Changing a minibinder against Pediococcus argentinicus acetyl-CoA carboxylase

The starting design was a 70-residue minibinder that laid its first helix across a sheet of the target and paired its first strand with that sheet's edge. The target was acetyl-CoA carboxylase from Pediococcus argentinicus, possibly just one domain of it. All structures and binding effects here were computed, and none was tested by experiment.

Target sequence: MNDDISIIWGRVEQLFKHKYQTMYWIEVYNDRFDDTYNFFFYAKEKFGRQRSIPLHTVKDYHLEHLEGIIDELKKRTQLTIKFGGFDKLYWPKSQKLIQRKASEVE

Starting binder sequence: MTFSEVHNLLYKESLAEFEANGFRDGVLIMEYDAEDENGEVELVAIEVRYDAKEKIMIMYFTFASDLAQQ

Modelled complex:
Amino acid sequence: MNDDISIIWGRVEQLFKHKYQTMYWIEVYNDRFDDTYNFFFYAKEKFGRQRSIPLHTVKDYHLEHLEGIIDELKKRTQLTIKFGGFDKLYWPKSQKLIQRKASEVE
Amino acid sequence: MTFSEVHNLLYKESLAEFEANGFRDGVLIMEYDAEDENGEVELVAIEVRYDAKEKIMIMYFTFASDLAQQ
Repeated sequence: MNDDISIIWGRVEQLFKHKYQTMYWIEVYNDRFDDTYNFFFYAKEKFGRQRSIPLHTVKDYHLEHLEGIIDELKKRTQLTIKFGGFDKLYWPKSQKLIQRKASEVE
Repeated sequence: MTFSEVHNLLYKESLAEFEANGFRDGVLIMEYDAEDENGEVELVAIEVRYDAKEKIMIMYFTFASDLAQQ
């Protein structure tokens, strides 16, 4: 739904700052108990603490819907997107395996 | 449980407290002392801070093993 991506991107845009020596990424967690996709904005200073700021909970629990959100998000940001709780799942349109640790693919 | 699994459980608990405090238009922040962990982890909340002016609630977490060294 367009409301999901609007909320997620709107909050990412507000939270993202070009701070020196700070890493930012987005994580999507597949909550199989609540049937939701939970989005988090992570920030980590090189020698500091790690923060997680909840972005949005997607209650439309269909992987095709999520794939659409991810595709739109990738058009708007270059932040790494990590996936948790998607073991052995494939994106329904692209038919690609959902990789848990995208940064390990280097 | 992995870090992501533990974090999600703590998120849902923290969100319930955040909403109970009436911070609907505020910001919830979850903050950790340590870097990403490999393998199994257990995190516990050790502190809650409120900034009423900015409507920010910060939940601080640390590893349960660190608390066992009282």

On the binder's helix, H7 and Y11 rested on the target's aromatic patch around F40, and K12 formed salt bridges with target D31 and D34. The binder's strand made backbone hydrogen bonds to target Q50 and S52. Each round altered the template, the best design so far, and was judged against it. Changed positions always belong to the binder.

The first round made two changes, V to I at position 27 and A to S at position 34. Predicted binding was unchanged. Both first-strand sites only grazed the target, before and after, so the template stayed.

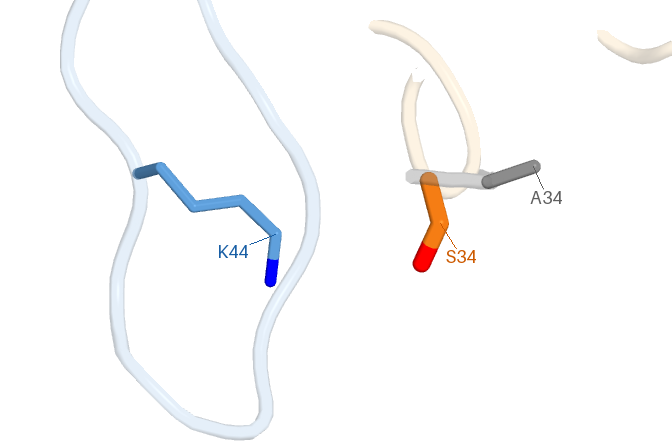
A to S at position 34 beside target K44, with the old side chain gray, the new one orange and target residues blue. Only one of the repeated predictions is pictured each time, with dashes for its possible hydrogen bonds; the text follows the consensus of the predictions, so the two can differ.

Next came H to V at position 7 and Y to Q at position 32, which were predicted to diminish binding sharply. The variant had no reliable pose. Binder H7 had packed against target F40, Y42 and S52 and hydrogen-bonded to the last two, while binder Y32 had leaned on target Q50. Valine cannot make those side-chain hydrogen bonds, though either change could have been responsible.

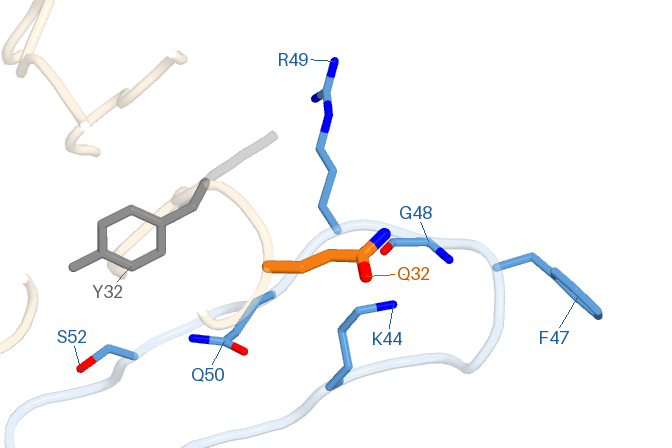
Y to Q at position 32, overlaid on the earlier pose, near target R49, Q50 and S52.

Changing K to H at position 12 was predicted to be neutral. The salt bridges to target D31 and D34 became hydrogen bonds, suggesting that a polar donor could serve without a full charge. The template kept lysine.

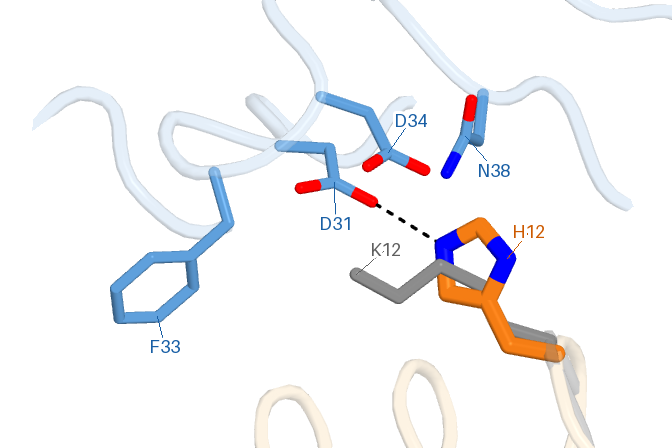
K to H at position 12 with target D31, F33, D34 and N38.

With H to F at position 7 and I to R at position 29, predicted binding was greatly reduced, and the model could not place the binder with confidence. Phenylalanine offers a ring without histidine's hydrogen bonding. Arginine put positive charge where isoleucine had packed on target R51 and I53. Both are plausible causes.

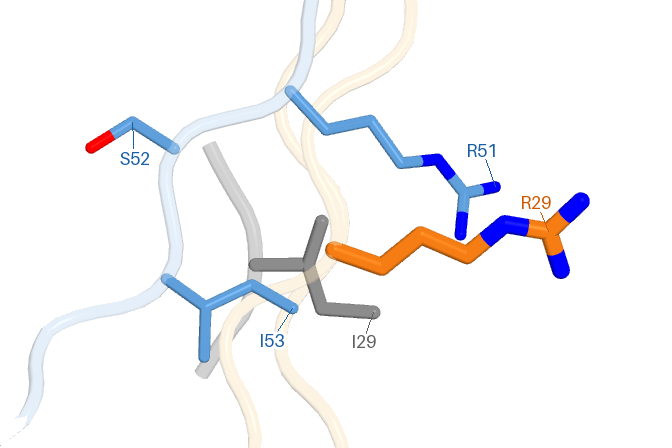
I to R at position 29, overlaid on the earlier pose, with target R51, S52 and I53.

The helix then took four changes: F to Y at position 3, S to V at position 4, H to F at position 7 and N to W at position 8. The set was predicted to be severely damaging, leaving no dependable pose. It replaced residues that had hydrogen-bonded to target E27, D31, N38, Y42 and S52, probably sacrificing too much of that polar network.

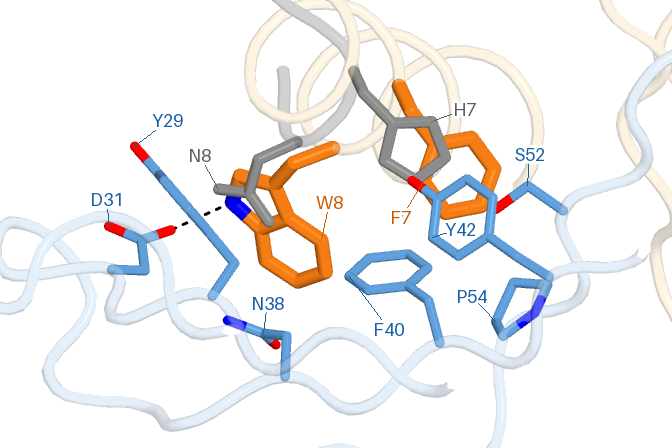
N to W at position 8 and H to F at position 7, near target Y29, N38, F40 and Y42.

A single change, E to N at position 31, was predicted to be strongly deleterious. No convincing pose emerged. The glutamate had formed salt bridges with target R49 and R51, which the shorter, neutral asparagine cannot do. This arrangement apparently relied on an acid facing those arginines.

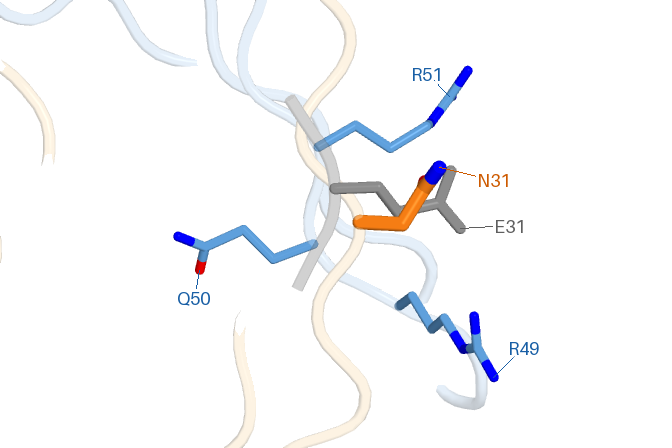
E to N at position 31 with target R49, Q50 and R51.

Y to F at position 32 and I to T at position 58 together were predicted to boost binding. Position 32 kept its backbone hydrogen bond to target Q50 but stopped packing against it, and position 58 lost a faint touch on target R51. These contacts do not explain the gain. Both changes entered the template.

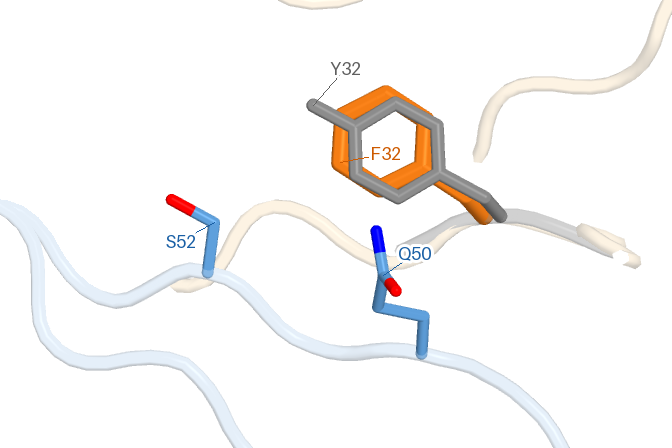
Y to F at position 32 with target Q50 and S52.

After K to E at position 55, in the third strand, the design was predicted to bind more tightly and became the template. Neither residue held a contact with the target, but the pose shifted. Binder F3 settled on target Y42, and binder E47 formed a salt bridge with target R49, although the binder's own R49 also approached that like charge. Binder Y11, L28 and I29 lost their packing on target N38, P54 and R51, respectively. The effect was presumably indirect.

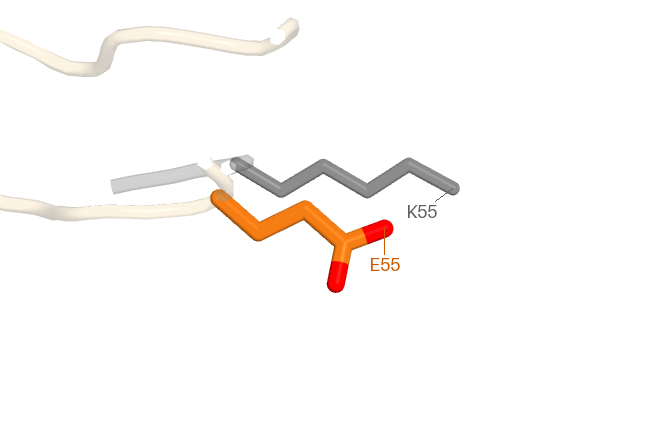
K to E at position 55, with the old binder overlaid on the new pose and no target residue near enough to draw.

E to F at position 5 was predicted to be tolerated. The ring kept the packing on target Y29 and also reached target F33, but the extra contact brought no evident advantage and was not adopted.

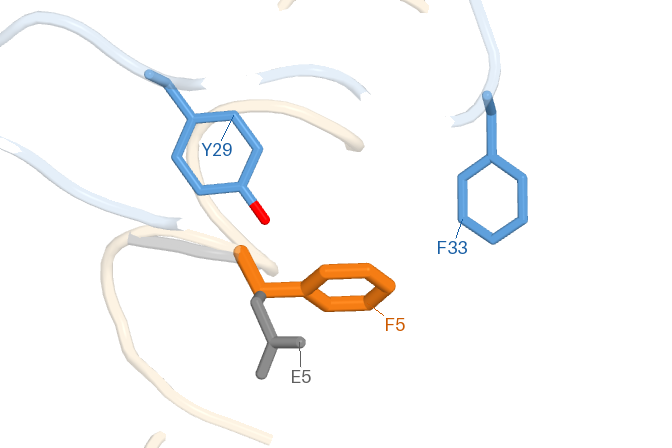
E to F at position 5 with target Y29 and F33.

The following round combined Y to W at position 11 with Y to R at position 60, and predicted binding fell steeply. Tryptophan still covered target F40 and P54 and added N38. In the shifted template, the third strand ran along the target's edge, with binder Y60 against target R49 and R51. Arginine there brought positive charge beside target R49, and binder E47 lost its salt bridge. Repulsion is a likely cause, though the tryptophan may have contributed.

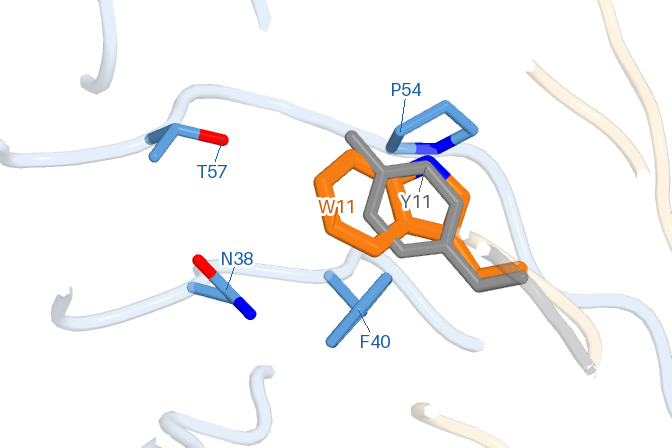
Y to W at position 11 with target N38, F40, P54 and T57.

E to K at position 55 with I to L at position 56 left predicted binding about the same. Leucine packed on target I53 as isoleucine had, and position 55 still made no lasting contact. The template kept its glutamate, though it seemed dispensable in this combination.

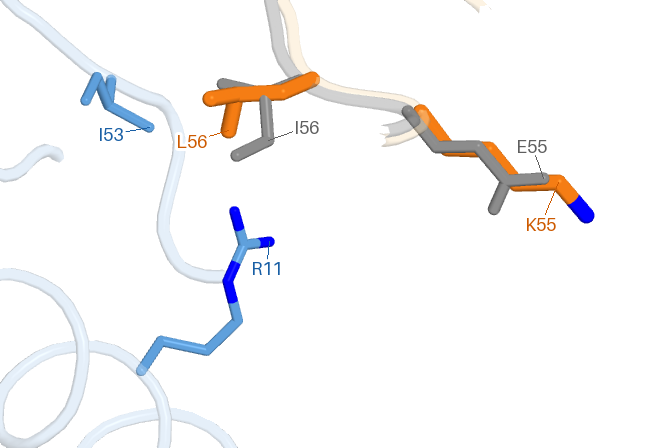
I to L at position 56 and E to K at position 55, with target R11 and I53.

F to V at position 61 was predicted to be neutral. Valine preserved the backbone hydrogen bond and packing with target Q50, while contact with target R51 disappeared and binder H7 stopped packing on target S52. A smaller nonpolar residue apparently sufficed, but phenylalanine stayed.

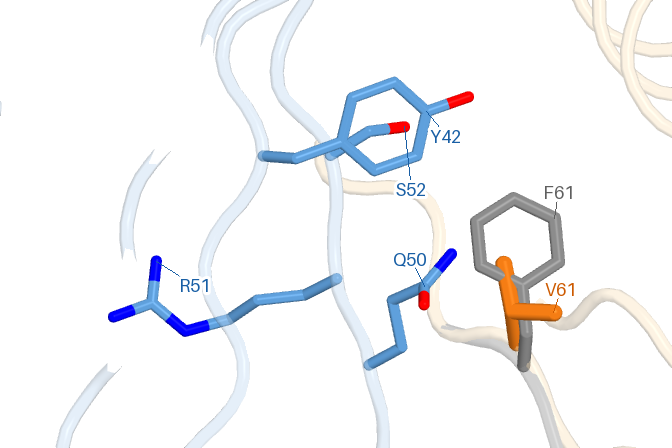
F to V at position 61 with target Y42, Q50, R51 and S52.

Another round made four changes: N to H at position 8, L to A at position 10, D to E at position 66 and Q to N at position 69. Predicted binding was improved, and all were carried forward. Histidine kept asparagine's packing on target Y29 and hydrogen bond to N38, traded the bond to D31 for packing, and reached F40. The other three sites had little or no target contact, and binder E5 and I56 lost their packing. A polar ring at position 8 is a plausible source of the gain, but it was not tested alone.

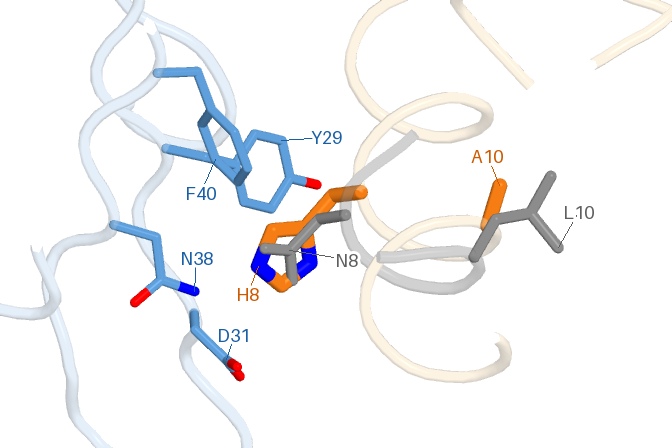
N to H at position 8 and L to A at position 10, with target Y29, D31, N38 and F40.

H to N at position 8 with E to K at position 55 gave a design predicted to bind much more weakly. Position 8 regained its bond to target D31 but left F40. The pose shifted, restoring some starting helix contacts while separating binder F3 from target Y42 and binder E47 from target R49. Since lysine at 55 had been tolerated in another combination, this hints that histidine mattered, without proving it.

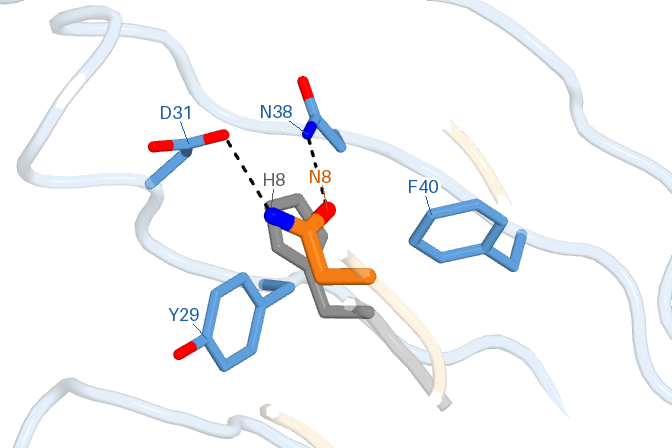
H to N at position 8 with target Y29, D31, N38 and F40.

F to H at position 61 was predicted to diminish binding. In this template, phenylalanine packed on target Y42, Q50, R51 and S52. Histidine retained only the packing on Q50 and lost the backbone hydrogen bond. Given valine's earlier tolerance, polarity seems a likelier problem than size, although the templates differed.

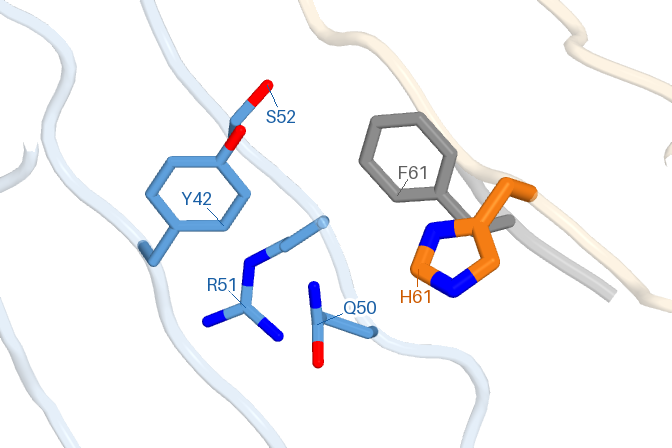
F to H at position 61 with target Y42, Q50, R51 and S52.

Y to K at position 11, E to D at position 37, Y to S at position 60 and E to S at position 66 were predicted to be highly damaging together. No trustworthy pose remained. The two glutamates had been peripheral, so suspicion falls on removing the tyrosines that had covered target F40 and P54, and R49 and R51.

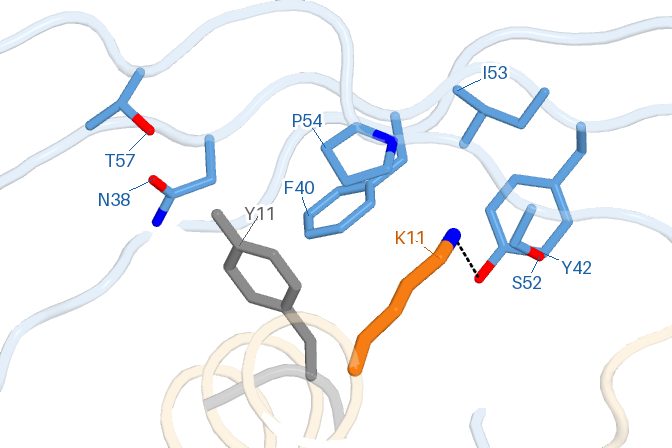
Y to K at position 11 with target residues including F40, P54 and T57.

S to N at position 4, T to V at position 58, Y to W at position 60 and F to D at position 61 greatly reduced predicted binding. The new residues at 58 and 60 preserved their contacts, but position 4 lost its hydrogen bond to target E27. Aspartate at 61 bonded to target Q50 yet abandoned Y42, R51 and S52, and binder H7 lost its packing on F40 and bond to Y42. This fits a nonpolar preference at 61 without isolating it.

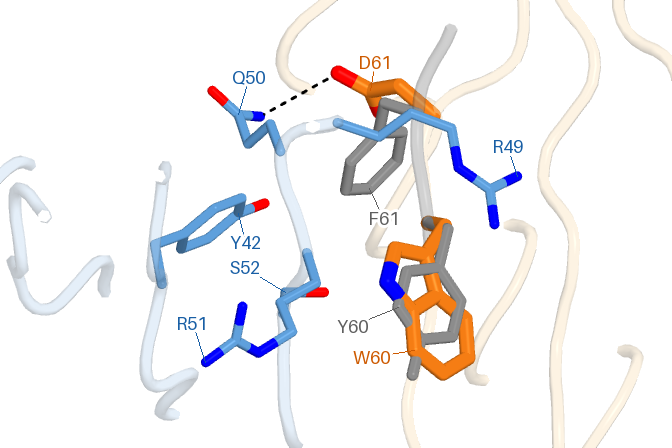
F to D at position 61 and Y to W at position 60, with target Y42, R49, Q50, R51 and S52.

The best design was the template from round thirteen, with a confidently modelled interface and far stronger predicted binding than the start. It carried H8, A10, F32, E55, T58, E66 and N69.

Final binder sequence: MTFSEVHHLAYKESLAEFEANGFRDGVLIMEFDAEDENGEVELVAIEVRYDAKEEIMTMYFTFASELANQ

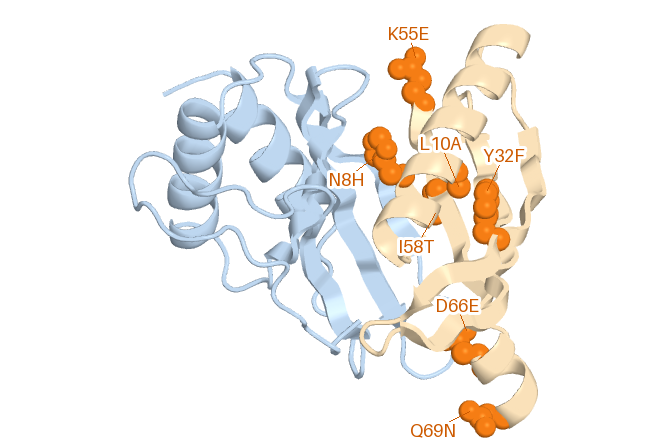
The final complex, with the target pale blue, the binder pale orange and side chains that differ from the start as orange spheres.

Against this target, the predictions favor a helix that combines rings with hydrogen bonding: histidines at binder positions 7 and 8 and tyrosine at 11 around target F40, serine at 4 for target E27, and lysine or histidine at 12 for target D31 and D34. Much of this evidence comes from grouped changes. They also favor a strand paired with target Q50 and S52, finally through the backbone of binder M59 and F61, with a nonpolar side chain at 61. Target R49 and R51 appear to suit an aromatic at binder position 60 and a nearby acid, binder E31 in the starting pose or E47 in the final one. The predictions argue against removing that acid, adding positive charge beside those arginines, making position 61 polar, or stripping the helix of its hydrogen-bonding side chains.